A lone aspartate is the only charged residue in a site made largely of valines, isoleucines and prolines. The site spans strands and loops of the target, an MD-2-related lipid-recognition domain-containing protein from Chironomus.

Target sequence: MFKLIALTVFLAISGTQAFWTACPGVLAPTSITSDVCSGSSCNVQLGQQFSAEATITFTQAHARLDTRITVFVLGVGINIPQDPPLDNICNSLFRDGVLTGCPTTPGVATVWRINLTVTSNTPTVNNARVRFEGLENGVSQVCADVTATIA

Starting sequence of the helical minibinder: SEEEIIEQGFQVLALIEFFMDLLIAAQNLEKVKGAYDQAKDAYKAFMVILGGHEKEKKEAFKVFKRIEKKFKAFIASQ

This is the structural model for those sequences.
């Protein structure tokens, strides 16, 4: 009789699913919230407006942070083009509800606020990994991966 | 499942075409070229995944040829 087997079952439940993860070797947000994200996924419908906020404590001052968004499906990374003003994270950085922009202030929690609409002609996708990055001189300075479905 | 992988392959091509259309509307030549390069690579990889699925291979070919036609028309307009 293996009385110790019951203890190993409790350890197997410790896995937590979250809709976002840190990127290896790059600064991550301290939190991400959105009206369309909960549990293990973000679920957006065609034609839906949604909002998201990422709280970031930058370790350096950054004069510019270019937006790069990549959708990974089957290991294929597809760049999502960003039009001004969304091509620069600085246009959407807030502290205490006030637009602060860049340069970023090291050691101070800053919120990247995003409001987007998914147009009705957008292709559907299931459980895609979406990577959000802020780049300075082509080098990733902040990065998070989000699990998203567009249906 | 194999069905889900095939569906995702078509989603990849659809996403690339959608973003290439946006880049064409924005007249961004460099990024349109990049999107077409992604389409070529994704199409080649997807044809390998499809293997002997001849109906799906014909459909993927039609999608890729549509993307290629849009690209060539854009390049000719530049």
């Amino acid at each position: 009789m293996f009385k110790l087997i019951a203890l190993t079952v409790f350890l197997a439940i410790s896995g937590t699913q979250a809709f976002w993860t840190a990127c290896p070797g790059v600064l991550a947000p301290t939190s991400i919230t959105s009206d369309v994200c909960s549990g293990s996924s973000c679920n957006v419908q065609l034609g839906q407006q949604f909002s998201a906020e990422a709280t970031i404590t930058f370790t350096q001052a950054h004069a510019r942070l270019d937006t790069r968004i990549t959708v990974f499906v089957l290991g294929v990374g597809i760049n999502i083009p960003q039009d001004p003003p969304l091509d620069n994270i600085c246009n959407s950085l807030f502290r205490d509800g006030v637009l602060t922009g860049c340069p970023t202030t090291p050691g101070v929690a800053t919120v990247w606020r995003i409001n987007l609409t998914v147009t009705s002609n957008t292709p559907t996708v299931n459980n895609a990994r979406v990577r959000f990055e802020g780049l300075e001189n082509g080098v990733s300075q902040v990065c998070a991966d989000v699990t998203a479905t567009i249906a | 499942s194999e069905e889900e992988i095939i569906e995702q392959g078509f989603q990849v091509l659809a996403l690339i075409e959608f973003f290439m259309d946006l880049l064409i509307a924005a007249q961004n030549l460099e990024k349109v070229k990049g999107a077409y390069d992604q389409a070529k690579d994704a199409y080649k990889a997807f044809m390998v995944i499809l293997g002997g699925h001849e109906k799906e291979k014909k459909e993927a070919f039609k999608v890729f040829k549509r993307i290629e036609k849009k690209f060539k028309a854009f390049i000719a307009s530049q």

All structures and binding outcomes here come from computation, not measurement. Each trial alters the reference, the best design so far. Residues mentioned with numbers below 50 belong to the binder, and those above 70 to the target. Binder positions 5 to 23 lie on helix 1, and 38 and 42 on helix 2.

## Trial 1

Problem: Glu7 grazes the target's Asn126, and Gln11 rests on Val125. What follows from shortening both with Glu7Asp and Gln11Ser?

Solution: Predicted affinity falls. Asp7 has no steady partner, while Ser11 keeps Val125 and hydrogen-bonds to the Thr124 backbone. Gln8 adds a bond to the Asn126 backbone, so the contacts do not explain the loss.

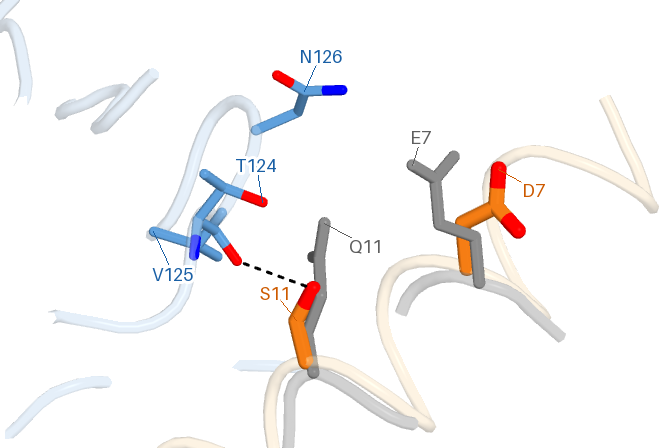
Gln11Ser and Glu7Asp, with old side chains gray, new ones orange, and target residues Thr124, Val125 and Asn126 blue. In every panel, a dashed line is a polar contact in that particular model; the description keeps to bonds found in a majority of the models.

## Trial 2

Problem: Val12 sits against Val73 and Val76, while Gln38 touches Ile78 and hydrogen-bonds to the Gly77 backbone. How do Val12Tyr and Gln38Met fare?

Solution: Predicted binding is far weaker, and no reliable arrangement emerges. Tyrosine may crowd the strand valines, and methionine cannot make glutamine's hydrogen bond; either could be responsible.

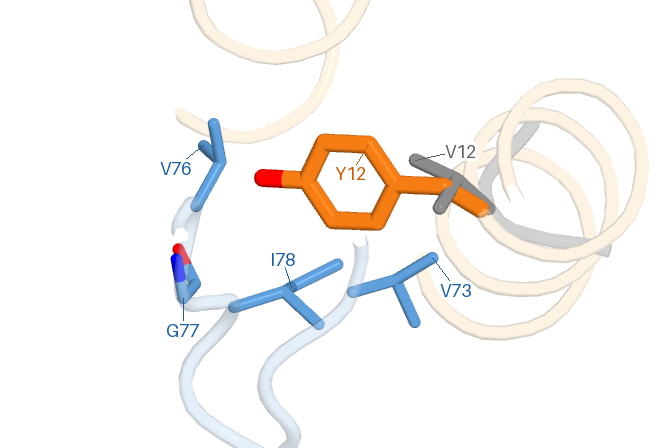
Val12Tyr beside the target's Val73, Val76 and Ile78.

## Trial 3

Problem: Glu7 brushes Asn126, and Gln8 lies against Val73 and Leu74. What do Glu7Thr and Gln8Tyr do?

Solution: The modelled interaction gets much weaker, leaving the binder's placement uncertain. A rigid ring may fit poorly where flexible glutamine lay, though this trial cannot separate the substitutions.

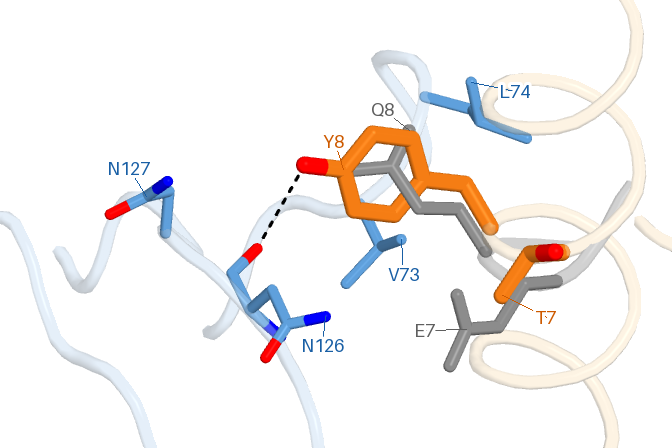
Gln8Tyr and Glu7Thr near the target's Val73, Leu74 and Asn126.

## Trial 4

Problem: Phe18 covers the loop residues Asn121, Thr122 and Pro123, and Gln38 meets Gly77 and Ile78. What happens with Phe18Asn and Gln38Glu?

Solution: Predicted affinity falls steeply, with no dependable complex to inspect. Asparagine probably covers too little of the loop, and charged glutamate cannot donate a hydrogen bond to a backbone carbonyl.

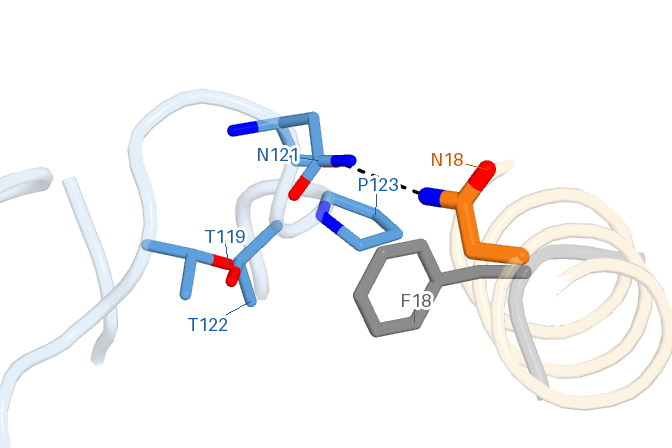
Phe18Asn by the target's Asn121, Thr122 and Pro123.

## Trial 5

Problem: Ile5 touches Leu74, and Gln11 touches Val125. What is the effect of Ile5Trp with Gln11Gly?

Solution: The pair makes predicted binding much weaker, and the new contacts are uncertain. Tryptophan may be too bulky beside Leu74, while glycine removes a side chain and may loosen the helix.

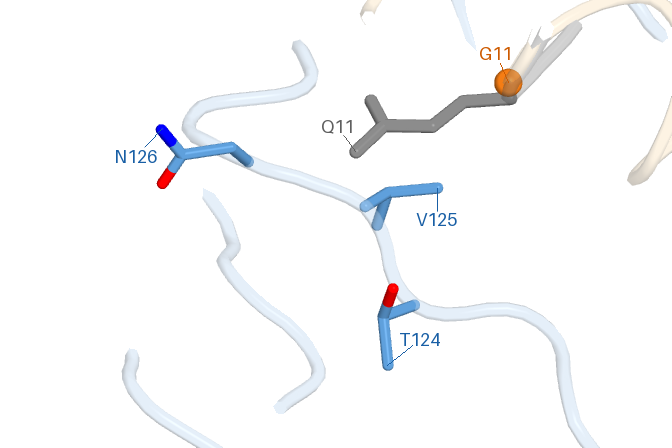
Gln11Gly opposite the target's Thr124, Val125 and Asn126.

## Trial 6

Problem: Gln8 meets Val73 and Leu74, and Ala14 sits on Pro123. How does the site respond to the more hydrophobic Gln8Phe and Ala14Leu?

Solution: Predicted affinity falls sharply, and the binder cannot be placed with confidence. This second setback with a ring at position 8 suggests poor fit, but Leu14 could also crowd Pro123.

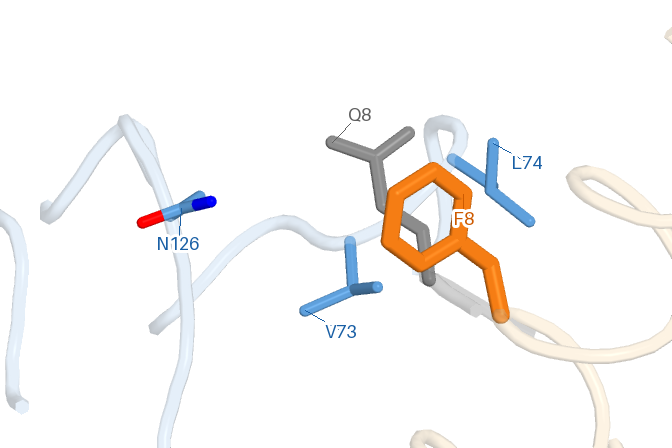
Gln8Phe beside the target's Val73, Leu74 and Asn126.

## Trial 7

Problem: Phe18 spans Asn121 to Pro123, while Gln38 bonds to Gly77 and touches Ile78. What comes of Phe18Lys and Gln38Thr?

Solution: The modelled interaction gets far weaker. Lys18 hydrogen-bonds to Asn121 but leaves Thr122 and Pro123, and Thr38 only skims Val76 and Gly77. Gln11 and Ala14 lose their loop contacts as Ala42 reaches Val76 and Ile49 reaches Leu74. The binder seems to shift, giving up more than it gains.

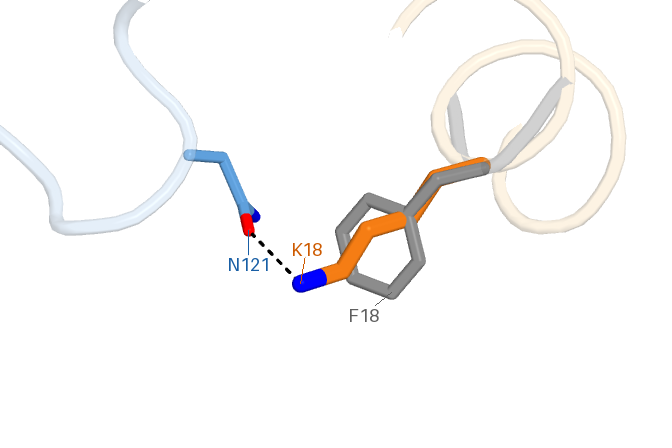
Phe18Lys at the target's Asn121, with the old binder laid onto the new pose.

## Trial 8

Problem: Gln8 touches Val73 and Leu74, Val12 touches Val73 and Val76, and Ile16 touches Ile78. What do Gln8Asn, Val12Leu and Ile16Val do together?

Solution: Predicted binding is far stronger, and all three enter the reference. Leu12 reaches Ile78 as well as both valines, Asn8 keeps only Leu74, and Val16 stays on Ile78. Leu15 trades Ile78 for Val125, Gln38 moves its backbone bond from Gly77 to Asn79, and Ile49 meets Leu74. Leucine plausibly fills the hydrophobic strand surface better, although its contribution is not isolated.

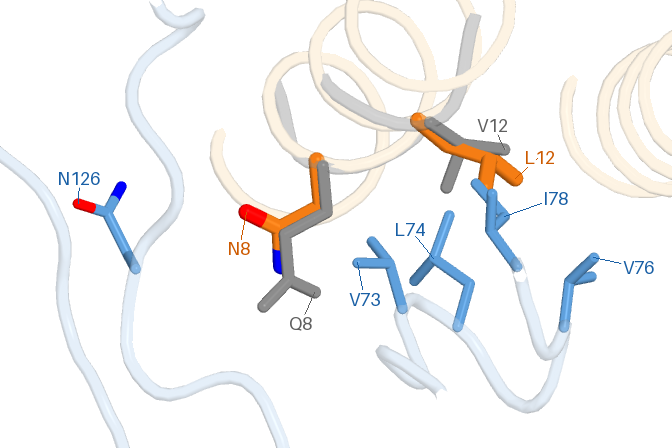
Val12Leu and Gln8Asn with the target's Val73, Leu74, Val76 and Ile78.

## Trial 9

Problem: Phe19 lies on Ile78, Ile80 and Pro81, whereas Leu22 has no lasting target contact. How do Phe19Ala and Leu22Lys fare?

Solution: Predicted affinity rises, and both are carried forward. Ala19 only skims the target, while Lys22 rests on Pro81 and forms a salt bridge with the lone aspartate, Asp83. Leu15 gains Val71 and Ile78, and Gln38 returns to Gly77. The benefit could come from lysine's contacts or from closer seating without the ring.

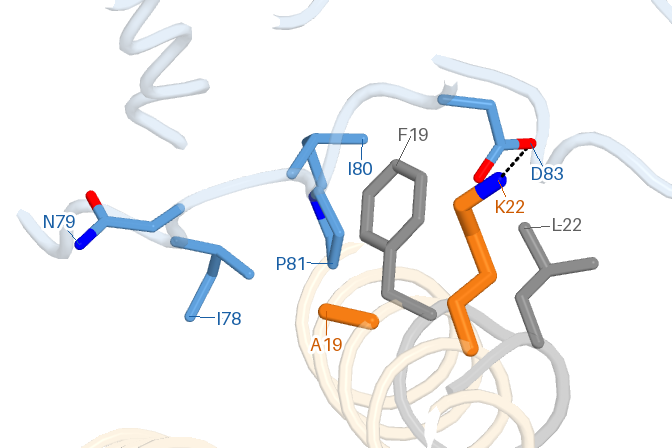
Phe19Ala and Leu22Lys with the target's Ile78, Ile80, Pro81 and Asp83.

## Trial 10

Problem: Leu12 contacts Val73, Val76 and Ile78, and Leu23 contacts Pro81. What follows from Leu12Val and Leu23Ala?

Solution: The modelled interaction gets weaker. Val12 keeps the same partners, but Ala23 hardly reaches Pro81. Phe18 and Lys22 gain Ile80, while Gln11 stops packing against Thr124 and Ile49 leaves Leu74. Thinner hydrophobic packing at either shortened position is a likely cause.

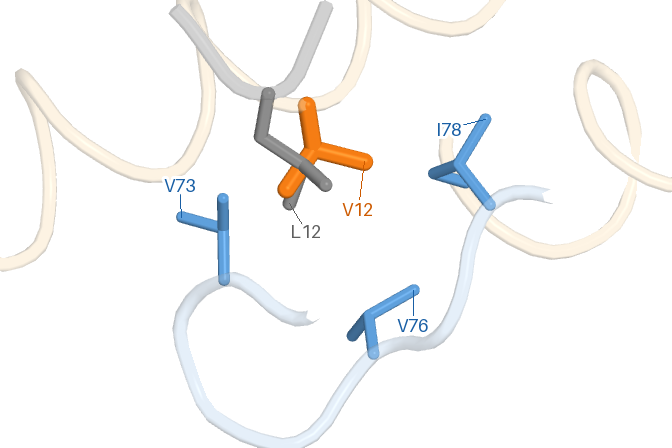
Leu12Val against the target's Val73, Val76 and Ile78.

## Trial 11

Problem: Asn8 touches Leu74, and Val16 touches Ile78. What happens with Asn8Leu and Val16Ile?

Solution: Predicted binding is about the same, so the reference stays. Leu8 adds Val73, Ile16 keeps Ile78, and Phe18 gains Ile80. These gains may be offset as Gln11 loses its loop packing and Ile49 loses Leu74.

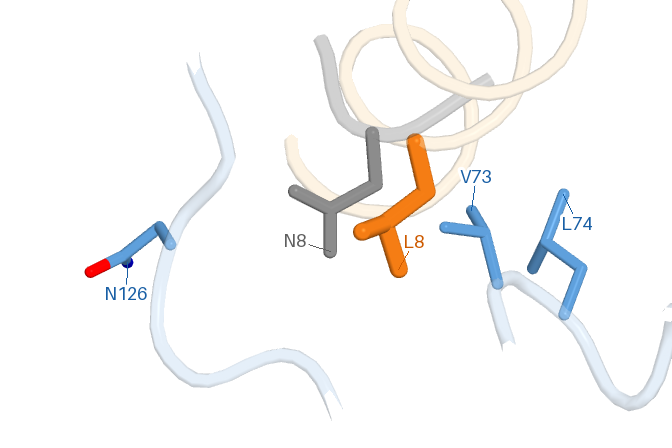
Asn8Leu near the target's Val73, Leu74 and Asn126.

## Trial 12

Problem: Glu7 grazes Asn126, Gln11 hydrogen-bonds to Thr124 and touches Val125, and Ala14 meets Pro123. What do Glu7His, Gln11Leu and Ala14Met do?

Solution: Together they lower predicted affinity. His7 finds no steady partner, Leu11 touches Val73 and Val125, and Met14 stays on Pro123. Losing the Thr124 bond, along with Leu15's contact with Val125, may outweigh the added hydrophobic surface.

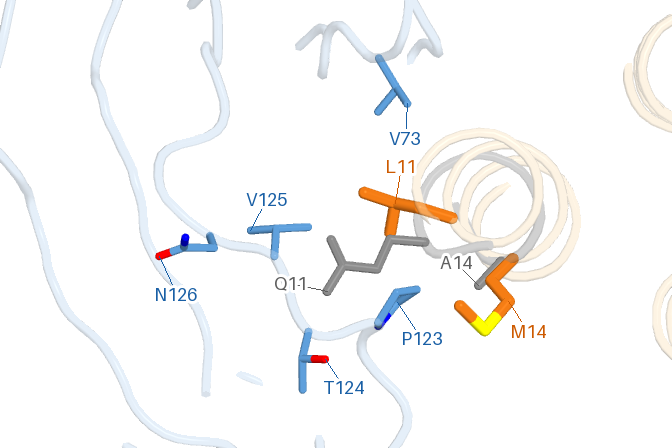
Gln11Leu and Ala14Met by the target's Val73 and Pro123 to Asn126.

## Trial 13

Problem: Leu15 sits among Val71, Ile78, Pro123 and Val125, and Ala42 just reaches Val76. What comes of Leu15Arg and Ala42Phe?

Solution: Predicted binding is much weaker, with no trustworthy geometry. Arginine probably puts an unpaired charge in nonpolar surroundings, and phenylalanine may also collide with Val76.

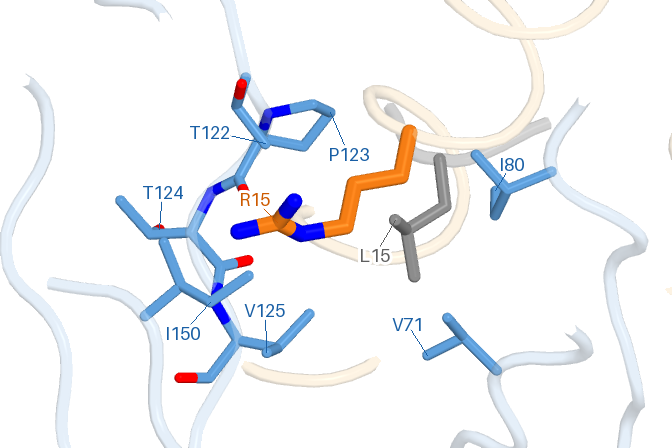
Leu15Arg laid onto the earlier design's pose, near the target's Val71, Ile80, Pro123 and Val125.

## Trial 14

Problem: Val16 touches Ile78, while Lys22 lies on Pro81 and pairs with Asp83. How do Val16Met and Lys22Arg compare?

Solution: Predicted affinity is essentially unchanged, and neither is kept. Met16 holds Ile78, though Gln38 loses it. Arg22 stays on Pro81 and bonds to its backbone, perhaps compensating for the lost salt bridge.

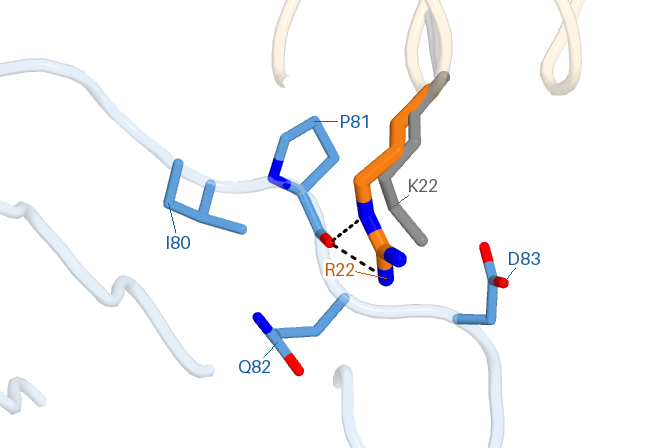
Lys22Arg alongside the target's Ile80 to Asp83.

## Trial 15

Problem: Gln11 engages Thr124 and Val125, Ala14 rests on Pro123, and Ala42 brushes Val76. What is the effect of Gln11His, Ala14Gly and Ala42Thr?

Solution: The modelled interaction weakens. His11 keeps both partners and bonds to the Thr124 backbone, but Gly14 scarcely meets Pro123, Thr42 has no steady contact, and Val16 loses Ile78. Glycine's missing methyl group and greater flexibility may contribute.

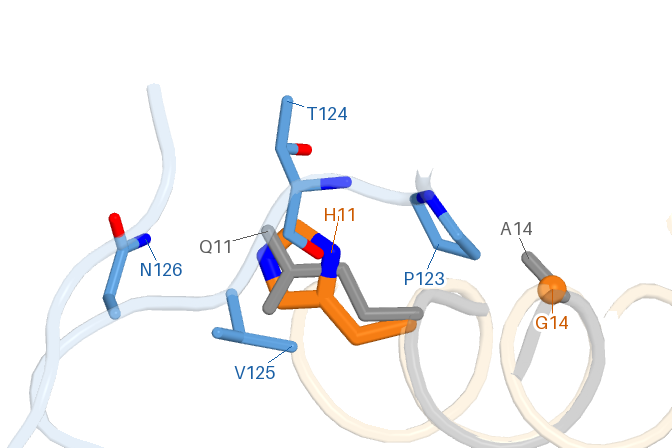
Gln11His and Ala14Gly facing the target's Pro123 to Asn126.

## Trial 16

Problem: Glu7 skims Asn126, Gly9 skims Leu74, and Phe18 covers Asn121 to Pro123. What follows from Glu7Leu, Gly9Ile and Phe18Gln?

Solution: Predicted affinity falls a long way, and no convincing complex forms. Each replacement of Phe18 so far accompanies a large loss, suggesting that the ring matters, though added bulk at position 9 could also hurt.

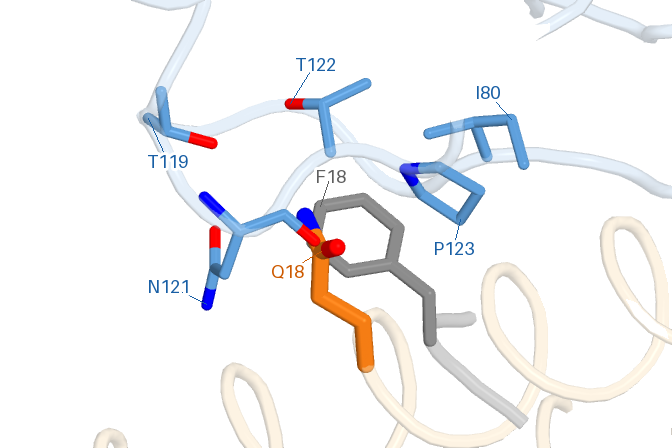
Phe18Gln near the target's Ile80, Asn121, Thr122 and Pro123.

## Trial 17

Problem: Asn8 contacts Leu74, and Val16 contacts Ile78. What happens when Asn8Gln and Val16Ile restore the starting residues?

Solution: Predicted binding is stronger, and this becomes the reference. Gln8 reaches Val73 and Leu74, Ile16 keeps Ile78, and Phe18 gains Ile80, although Gln11 loses Val125 and Ile49 loses Leu74. Trial 11 differs only in having Leu8, so glutamine appears preferable there; their shared partners do not explain why.

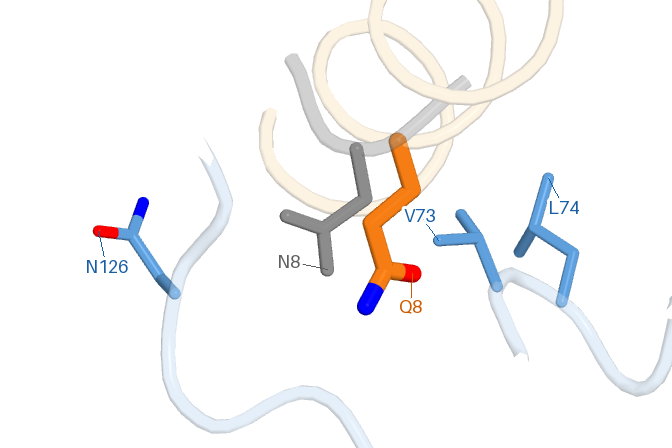
Asn8Gln beside the target's Val73, Leu74 and Asn126.

## Trial 18

Problem: Glu7 grazes Asn126, and Lys22 touches Pro81 and pairs with Asp83. How do Glu7Thr and Lys22Phe fare?

Solution: The modelled interaction holds roughly steady, and the reference stands. Thr7 still grazes Asn126, Gln11 gains a bond to the Thr124 backbone, and Phe22 lies along Pro81, Gln82 and Asp83. Packing may stand in for the salt bridge. Tolerance of Thr7 also points toward Tyr8 as the trouble in trial 3.

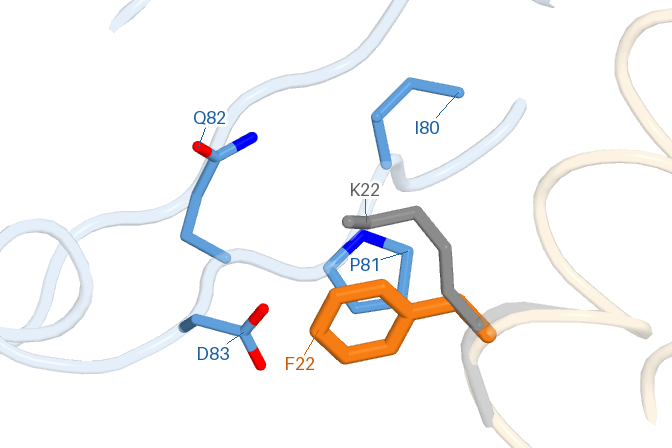
Lys22Phe along the target's Ile80 to Asp83.

## Trial 19

Problem: Glu7 brushes Asn126, Gln11 now only skims Thr124 to Asn126, and Ala14 sits on Pro123. What do Glu7Ser, Gln11Glu and Ala14Ser do?

Solution: Predicted affinity hardly moves, and none is retained. Ser7 has no stable partner, Glu11 touches Val125 and bonds to the Asn126 backbone, and Ser14 keeps Pro123. Similar side-chain sizes at 11 and 14 probably preserve the fit.

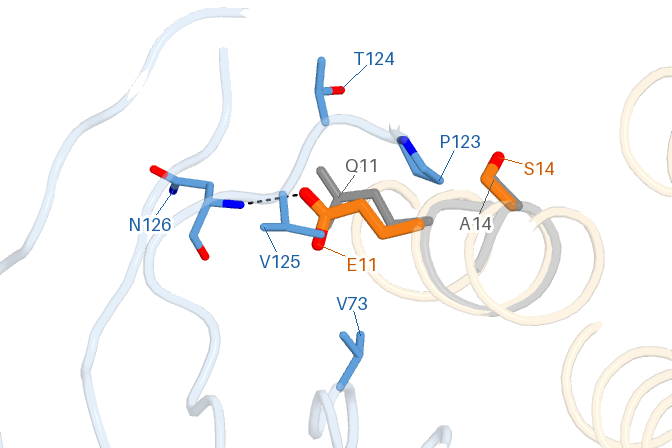
Gln11Glu and Ala14Ser near the target's Val73 and Pro123 to Asn126.

## What the target wants

The best design comes from trial 17. It differs from the start by Val12Leu, Phe19Ala and Leu22Lys, and its predicted binding is far stronger.

Final sequence: SEEEIIEQGFQLLALIEFAMDKLIAAQNLEKVKGAYDQAKDAYKAFMVILGGHEKEKKEAFKVFKRIEKKFKAFIASQ

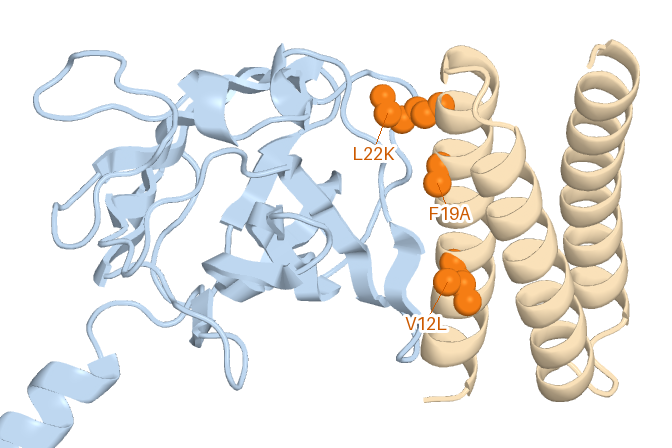
The final complex, with the target pale blue, the binder pale orange, and side chains that differ from the start as orange spheres.

The predictions favor an aliphatic core on the binder: Leu12 against the target's Val73, Val76 and Ile78, Ile16 on Ile78, and Leu15 bridging the strands and the Pro123 loop. Beside it they favor aromatic Phe18 over that loop and a small residue, alanine or serine, at 14. Glutamine suits position 8, against Val73 and Leu74, and position 38, where it bonds to the Gly77 backbone.

Near the target's Pro81, the favored combination is Ala19, Leu23 and a large side chain at 22, where lysine, arginine and phenylalanine appear comparable. Position 7 makes little contact.

The predictions argue against rings at 8 or 12, a charge at 15, polar replacements for Phe18, and glycine or added bulk at 11 and 14. These cautions are inferences, because each substitution arrives alongside others.